# Mutating a helical minibinder against a Sphingobacteriaceae outer membrane β-barrel

The starting design is a 92-residue, three-helix minibinder that lies across the strands and loops of a Sphingobacteriaceae outer membrane protein with a β-barrel domain. All structures and binding changes here are computed, not measured in a lab.

Target sequence: MLSKILAKNVVTVITMFCFNAAYAQLPTAIAKTSIGFLMGIPVGKSTNRYINGYGISVKSERNVAKSLNVIGSVGYMTFRYRDDIKKRLENLGEDVHVDGVVPITIGGRYYFGGIYYAALEAGTAVTIGDQITSSFSYAPGIGVYLPFSSRYGADIGLKYERWRRSSGEVSFVGIRFAFALSTP

Starting binder: SEEEEEELFKIGFKLMLNAGDLIKPYVNGGKDEKNRKKMAKLLKKIIKLLKKLIKIFEKRKDKSDIHKKKISILKFLKKIAEIILEIVEKQL

Backbone model:
Amino acid sequence: MLSKILAKNVVTVITMFCFNAAYAQLPTAIAKTSIGFLMGIPVGKSTNRYINGYGISVKSERNVAKSLNVIGSVGYMTFRYRDDIKKRLENLGEDVHVDGVVPITIGGRYYFGGIYYAALEAGTAVTIGDQITSSFSYAPGIGVYLPFSSRYGADIGLKYERWRRSSGEVSFVGIRFAFALSTP
Amino acid sequence: SEEEEEELFKIGFKLMLNAGDLIKPYVNGGKDEKNRKKMAKLLKKIIKLLKKLIKIFEKRKDKSDIHKKKISILKFLKKIAEIILEIVEKQL
């Protein structure tokens, strides 16, 4: 009963958002979409569990004000367990797979000096394991967008990302290298 | 020109692919010589692509400060790749 009510409300909110977005008549903004690879370097307590991480992401952004873009991102990322941790999990009879995480975020980029940016993205990180779980994700960052032409460019970013929930957290420094496509 | 746009797409796409391919031997392969050799090969390709991109930018008749910044950043990236390649080659 309660879960059906929650699901109905979530569907209604998503439908209203999609409906309103479809009817919005905003001025055409310069948009970029990039596909990139991520290297993750665990920091803090995450170094007790993981050696390194890697992933891919797609980011899309639109200009909404002077020097300010809204950005949306979806990615897939995984971290390697330390060898001692992996052995312990295997000895307990666990099927040791590298858990995949799907970060889904929205945020802003502020461009300065023409090509540099500062950014903040927040959202959810969905862990795909034996059970599907989610965490709050946030990532302040900096980077450079290098346009090659009006159509193509490179995006190089550095971020500090954290996935938080009551049972634990993951923190890492991310380095992203991406190829971007612009639309006029 | 359309020919320049096609070359820029090829350079950018290959840079992305080679940089992405670099992650795997970095993540898995600091442990053995095979992965270090693969890393060196990928870095050489990245350096070559950056050289091409720099040449395309330097031929442009753009004197703006932004254009100069783009070239400087590309040269910096190439230098970083060269330093990393030197380190990897010393370990072989």
């Amino acid at each position: 009963m309660l879960s059906k009510i929650l699901a109905k409300n979530v569907v209604t909110v998503i439908t209203m958002f999609c409906f309103n977005a479809a009817y919005a008549q905003l001025p055409t903004a310069i948009a970029k979409t990039s596909i990139g690879f991520l290297m993750g370097i665990p920091v803090g307590k995450s170094t007790n569990r993981y050696i390194n991480g890697y992933g891919i992401s797609v980011k899309s952004e639109r200009n909404v004000a002077k020097s300010l873009n809204v950005i949306g991102s979806v990615g897939y990322m995984t971290f390697r367990y330390r060898d001692d941790i992996k052995k312990r999990l295997e000895n307990l009879g666990e099927d040791v797979h590298v858990d995949g995480v799907v970060p889904i975020t929205i945020g802003g980029r502020y461009y300065f000096g023409g090509i540099y940016y500062a950014a903040l993205e927040a959202g959810t990180a969905v862990t795909i394991g034996d059970q599907i779980t989610s965490s709050f994700s946030y990532a302040p960052g900096i980077g450079v967008y290098l346009p090659f032409s009006s159509r193509y460019g490179a995006d190089i970013g550095l971020k500090y990302e954290r996935w938080r929930r009551s049972s634990g957290e993951v923190s890492f420094v991310g380095i992203r290298f991406a190829f971007a496509l612009s639309t006029p | 020109s359309e020919e320049e746009e096609e070359e820029l797409f090829k350079i950018g796409f290959k840079l992305m692919l080679n940089a992405g391919d670099l992650i795997k031997p970095y993540v898995n392969g600091g442990k053995d010589e095979k992965n270090r050799k693969k890393m060196a090969k990928l870095l050489k390709k990245i350096i070559k692509l950056l050289k091409k991109l720099i040449k395309i930018f330097e031929k442009r008749k753009d004197k703006s400060d932004i254009h100069k910044k783009k070239i400087s950043i590309l040269k910096f990236l190439k230098k970083i790749a060269e330093i990393i390649l030197e380190i990897v080659e010393k370990q072989l």

Helix 1 runs from target R151 and Y152, across F179, F177 and F37, to Y54 and R80. Binder L8, L53 and F57 gather around target loop residue F148, while helix 3 covers target I115, Y116, L146 and I156. Mutations always refer to the binder, and each mutant is built on the current lead, the best design so far.

## K69E

With K69E, the binder likely ranks alongside the starting design. This helix 3 position trades a hydrogen bond to the backbone of target G113 for a hydrogen bond and packing with Y116, and binder F57 picks up target L146. The exchange appears even, and K69 stays.

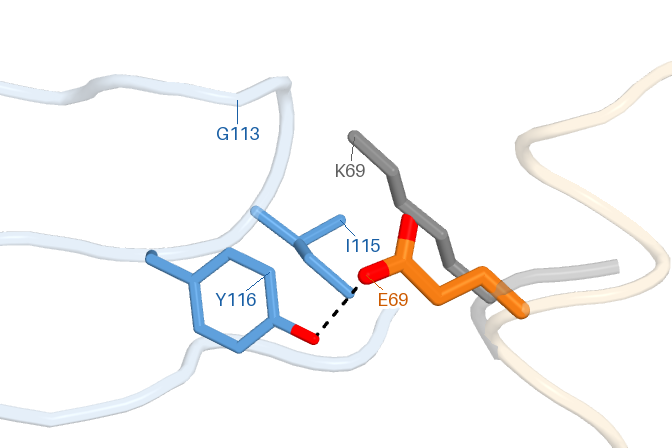
K69E near target G113, I115 and Y116, with the old side chain gray, the new one orange and target residues blue. Dashes in these pictures mark polar contacts in a single prediction; the description keeps to bonds found in a majority of the models.

## E86K

The E86K mutant looks, in the prediction, neither better nor worse than the current lead. Neither residue makes lasting contact with the target from this spot on helix 3, which probably explains why reversing the charge matters so little. E86 stays.

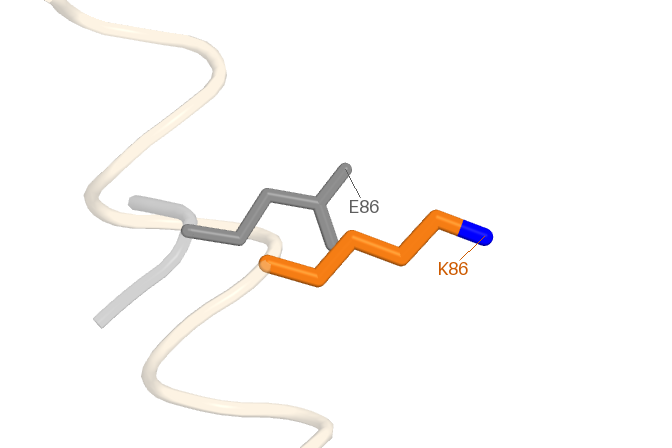
E86K, with no target residue close enough to draw.

## D21G and F57L

Introduced together, D21G and F57L produce a large predicted loss of binding. The mutant has no reliable docked position. Binder D21 is off the interface, but glycine could destabilize helix 1, while leucine offers target F148 less surface than the F57 ring does. Either could be responsible, and both are dropped.

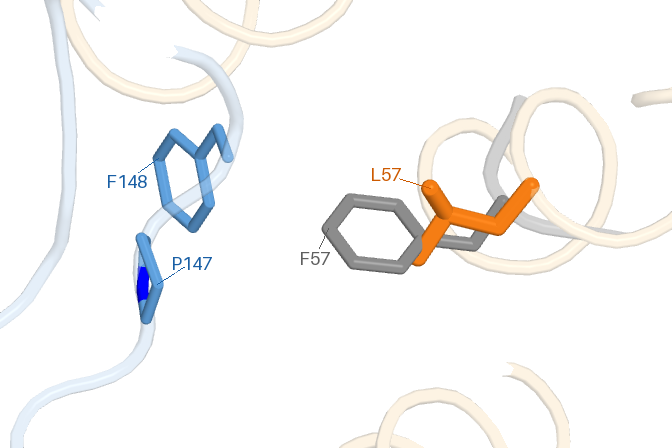
F57L overlaid on the earlier design's pose, beside target P147 and F148.

## L15S, L53Y and K70M

For L15S, L53Y and K70M, the computed verdict is strongly detrimental. The binding mode becomes uncertain. In the lead, L15 has no steady target partner, L53 rests against target F148, and K70 lies on L146 and P147, hydrogen bonding to the latter's backbone. Tyrosine might crowd F148 and methionine cannot form that bond, but the causes are inseparable. None is kept.

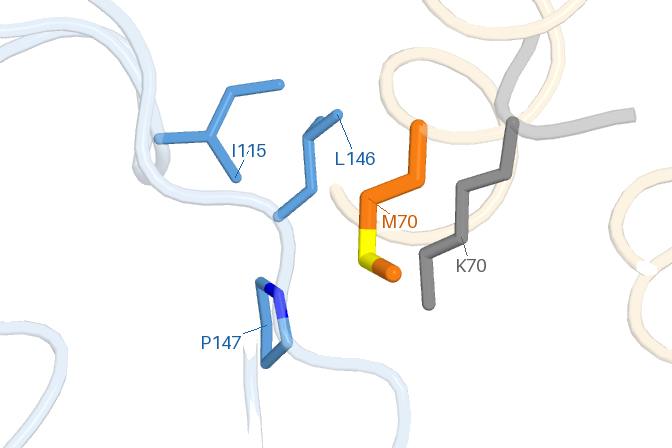
K70M beside target I115, L146 and P147.

## M16L

If we introduce M16L, we can expect tighter binding. In the middle of helix 1, leucine keeps methionine's contacts with target I35, F37 and F179 and adds A178. A branched, less flexible side chain plausibly fits this hydrophobic strand surface more snugly. This mutant becomes the current lead.

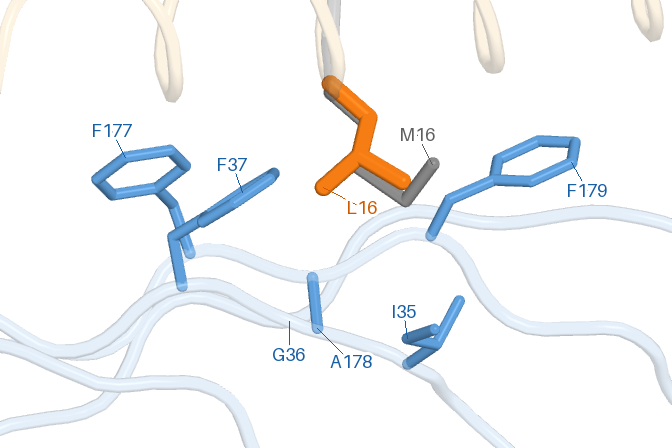
M16L among target I35, F37, F177, A178 and F179.

## E5K and F57Y

The E5K/F57Y mutant is predicted to bind far less tightly than the current lead. No dependable pose emerges. Binder E5 hydrogen bonds to target S149 and leans on R151, which could repel a lysine. F57 now touches target L146 and F148, a greasy spot that may not suit a hydroxyl. Both mutations are discarded.

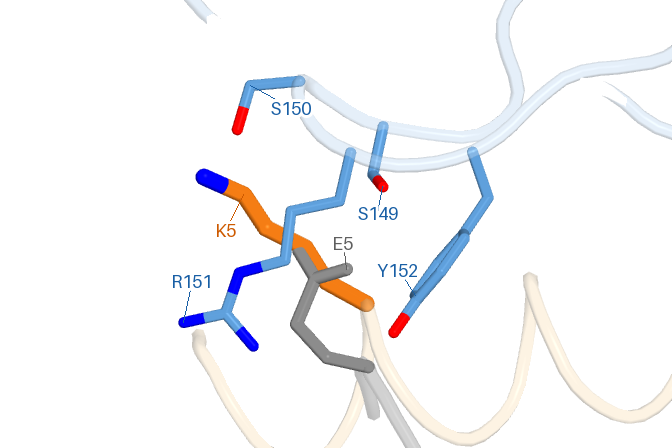
E5K superimposed on the earlier design's pose, near target S149, R151 and Y152.

## E5D and G12L

With E5D and G12L, the binder likely ranks far below the current lead. The shorter D5 gives up target S149 and R151 for a backbone hydrogen bond with Y152. On helix 1, G12 only grazes target F148 and F179, whereas leucine presses on both, plus Y152, G153 and A154.

Meanwhile, binder E2 loses its salt bridge to target R151, R60 its hydrogen bond to the F148 backbone, and I73 its contact with I115. Added bulk may be displacing the binder, though E5D could contribute. The lead is unchanged.

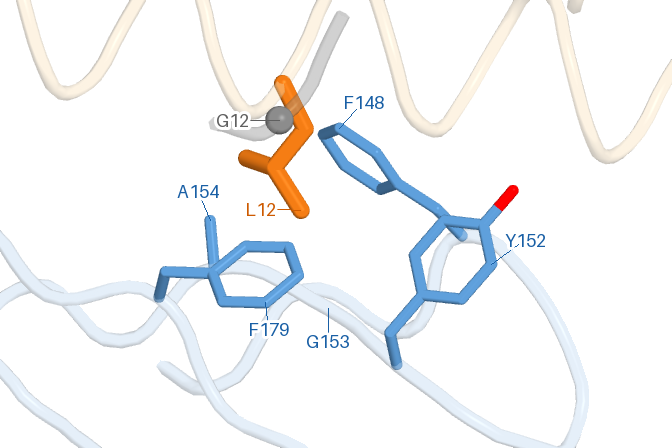
G12L against target F148, Y152, G153, A154 and F179.

## F9L, V27Q and F57Y

The modelled F9L/V27Q/F57Y mutant looks like a much worse binder than the current lead. Its placement is unresolved. F9L removes a ring from target Y152 and F179, V27Q puts a longer, polar side chain where valine meets N52, Y54 and R80, and F57Y again alters the F148 contact. Any of them might hurt, and none carries forward.

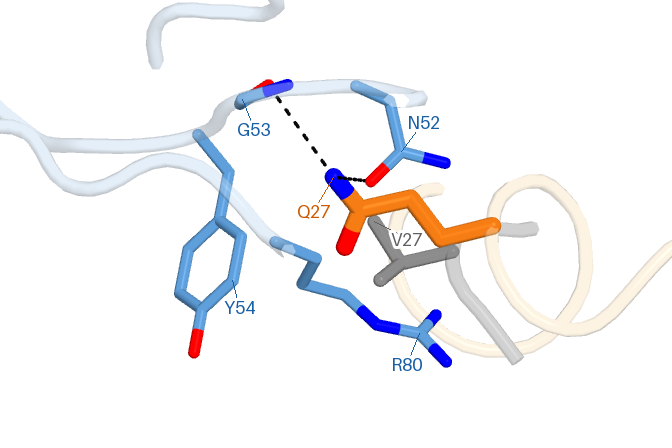
V27Q near target N52, G53, Y54 and R80.

## L8K and F57Y

Added to the current lead, L8K and F57Y cause a steep drop in predicted binding. Again, no pose can be trusted. Binder L8 and F57 both flank target F148, so a charge and a hydroxyl plausibly spoil the ring's nonpolar surroundings. Both are left behind.

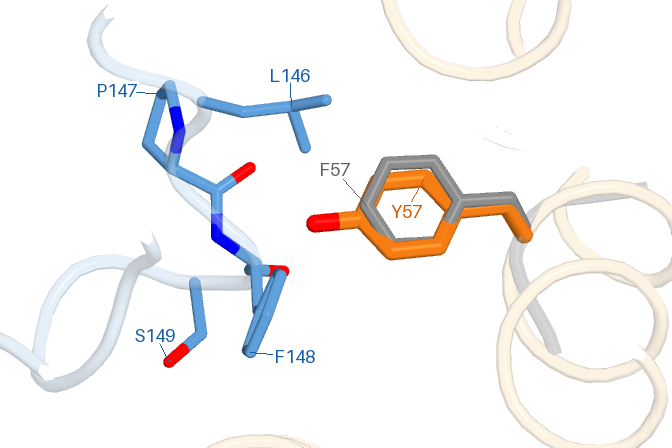
F57Y laid onto the earlier design's pose, beside target L146, P147, F148 and S149.

## E5A and R60Y

The computed verdict on E5A with R60Y is heavily unfavorable. The binder finds no convincing position. Alanine cannot reproduce E5's hydrogen bond to target S149, and replacing loop residue R60 risks its bond to the F148 backbone. Weakening two polar anchors on one target loop may be too much. E5 and R60 stay.

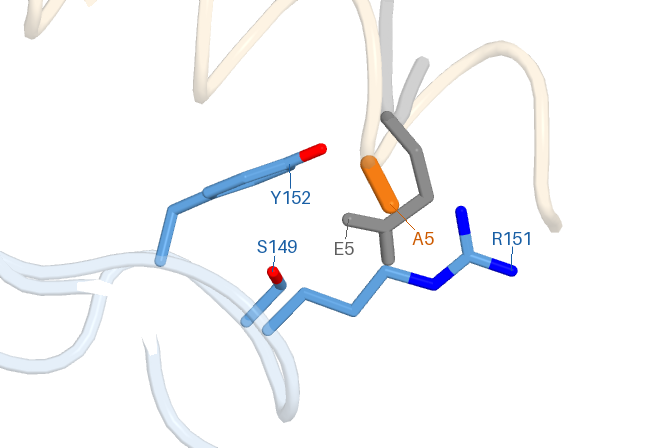
E5A placed on the earlier design's pose, near target S149, R151 and Y152.

## F13I

If we introduce F13I, we can expect steady binding. In the lead, this helix 1 phenylalanine only brushes target F179. Isoleucine packs against it without an apparent benefit, suggesting that a ring is optional here. F13 is retained.

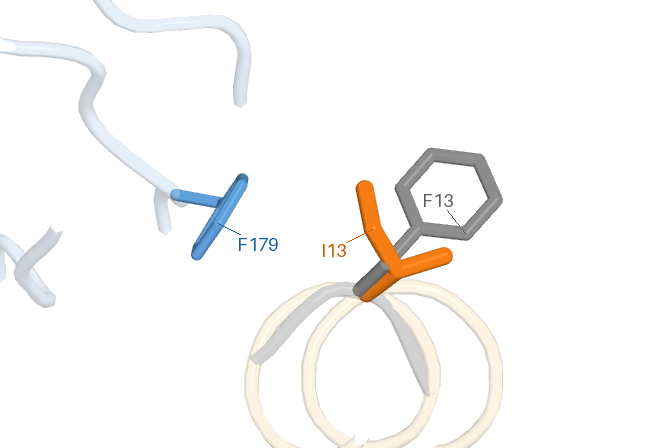
F13I beside target F179.

## F13H, F57Y and K69E

The F13H/F57Y/K69E mutant is predicted to bind much more weakly than the current lead. It lacks a credible docked arrangement. Histidine brings polarity next to target F179, and K69E was neutral earlier. Suspicion falls on F57Y, beside target L146 and F148, because every mutant carrying it fares badly, though it never appears alone. The set is dropped.

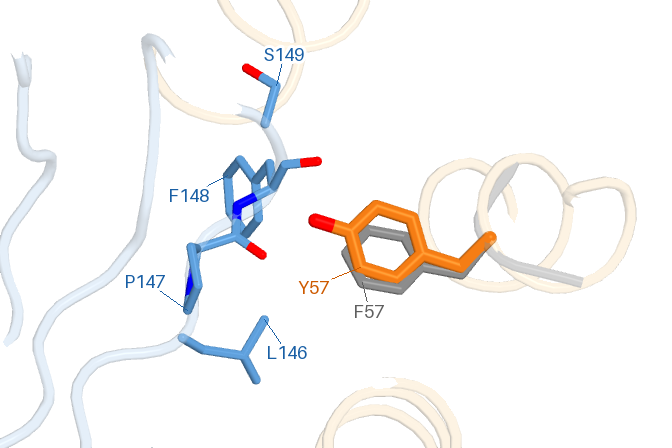
F57Y overlaid on the earlier design's pose, near target L146, P147, F148 and S149.

## A19V and K24F

With A19V and K24F, the binder likely ranks above the current lead. Both sit on helix 1. Valine keeps alanine's contact with target F177 and offers more nonpolar surface, while neither residue at position 24 steadily touches the target. Binder L15 also reaches F177, and L16 lets go of A178. Better coverage of F177 is a plausible cause, but neither mutation is isolated. Both join the lead.

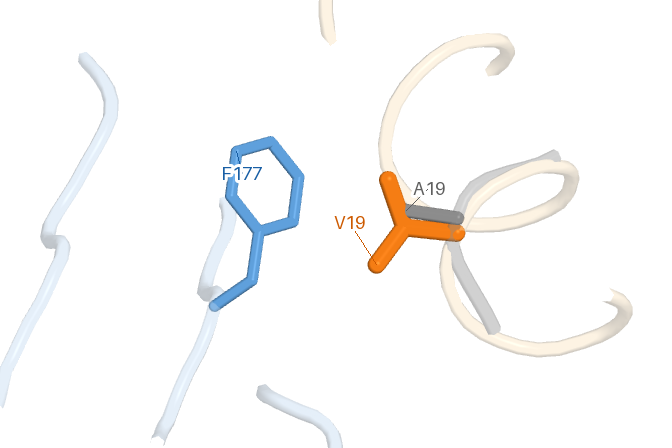
A19V beside target F177.

## P25A, K69E and K70V

The P25A/K69E/K70V mutant looks, as modelled, like a better binder than the current lead. Position 25 stays off the interface, but removing proline may regularize helix 1. Consistent with that, binder I23, F24 and V27 gain target L38, Y54 and G53, respectively.

On helix 3, E69 leaves target G113 to pack on I115 and Y116, hydrogen bonding to Y116, while I73 loses I115. V70 keeps target L146 but gives up P147, so that backbone hydrogen bond seems dispensable. K69E alone was neutral, and the credit cannot be divided. All three carry forward.

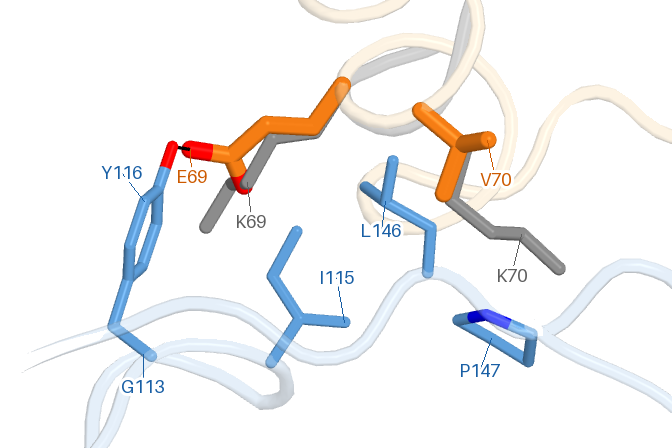
K69E and K70V near target G113, I115, Y116, L146 and P147.

## G12A

Introduced into the current lead, G12A produces a large predicted loss of binding. Alanine packs against target F148 and F179, which glycine merely skims. Binder E5 also gains a salt bridge to target R151, L16 regains A178 and I23 reaches F177, so the contacts do not explain the loss. Perhaps even a methyl group strains this close approach. G12 stays.

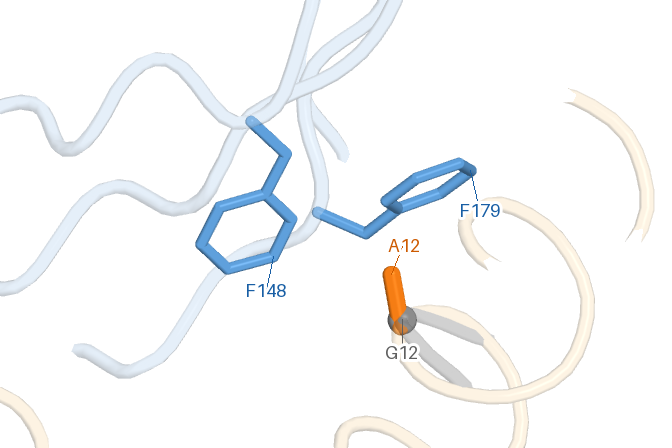
G12A beside target F148 and F179.

## G12W and L53M

For G12W with L53M, the computed verdict is severely detrimental. Tryptophan contacts target F148, A154 and F179, while M53 keeps leucine's contact with F148. Binder E2 and E5 both lose target R151, although E5 gains packing on S149, and L16 loses I35. Crowding at position 12 would fit the alanine and leucine results, but L53M may contribute. Neither is kept.

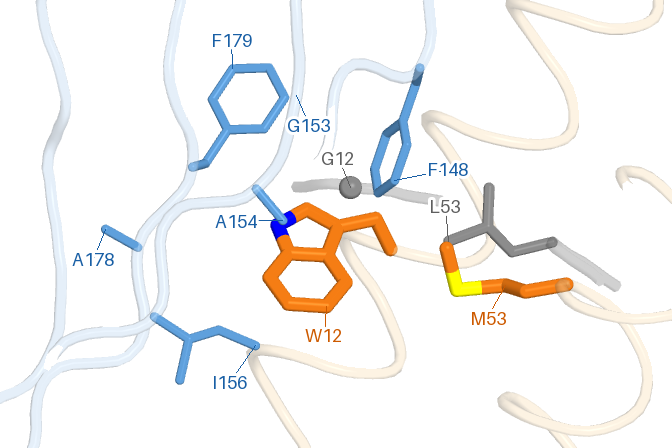
G12W and L53M among target F148, G153, A154, I156, A178 and F179.

## The final design and what the target wants

The best design carries M16L, A19V, K24F, P25A, K69E and K70V. It is predicted to bind far better than the start, with a confidently modelled interface.

Final binder: SEEEEEELFKIGFKLLLNVGDLIFAYVNGGKDEKNRKKMAKLLKKIIKLLKKLIKIFEKRKDKSDIHKEVISILKFLKKIAEIILEIVEKQL

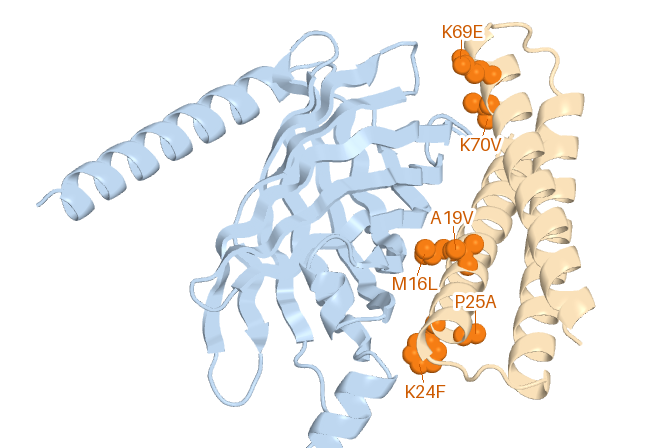
The final complex, with the target pale blue, the binder pale orange and side chains that differ from the start as orange spheres.

The predictions favor a hydrophobic helix 1 face along the strands: F9 on target Y152 and F179, leucine at 16 on I35, F37 and F179, and V19 on F177. Binder I23, F24, Y26 and V27 extend that face toward target M39 and Y54. On helix 3, V70, I73 and L77 cover target L146, Y116 and I156, with E69 hydrogen bonding to Y116.

They also favor keeping nonpolar L8, L53 and F57 around target F148, with E2, E5 and R60 as polar anchors on the same loop. Mutants that disturb these positions fare badly, though always with several mutations at once.

The clearest thing to avoid is a side chain at binder position 12, where even alanine alone is predicted to be costly. Against this target, extra contacts do not by themselves mean better predicted binding.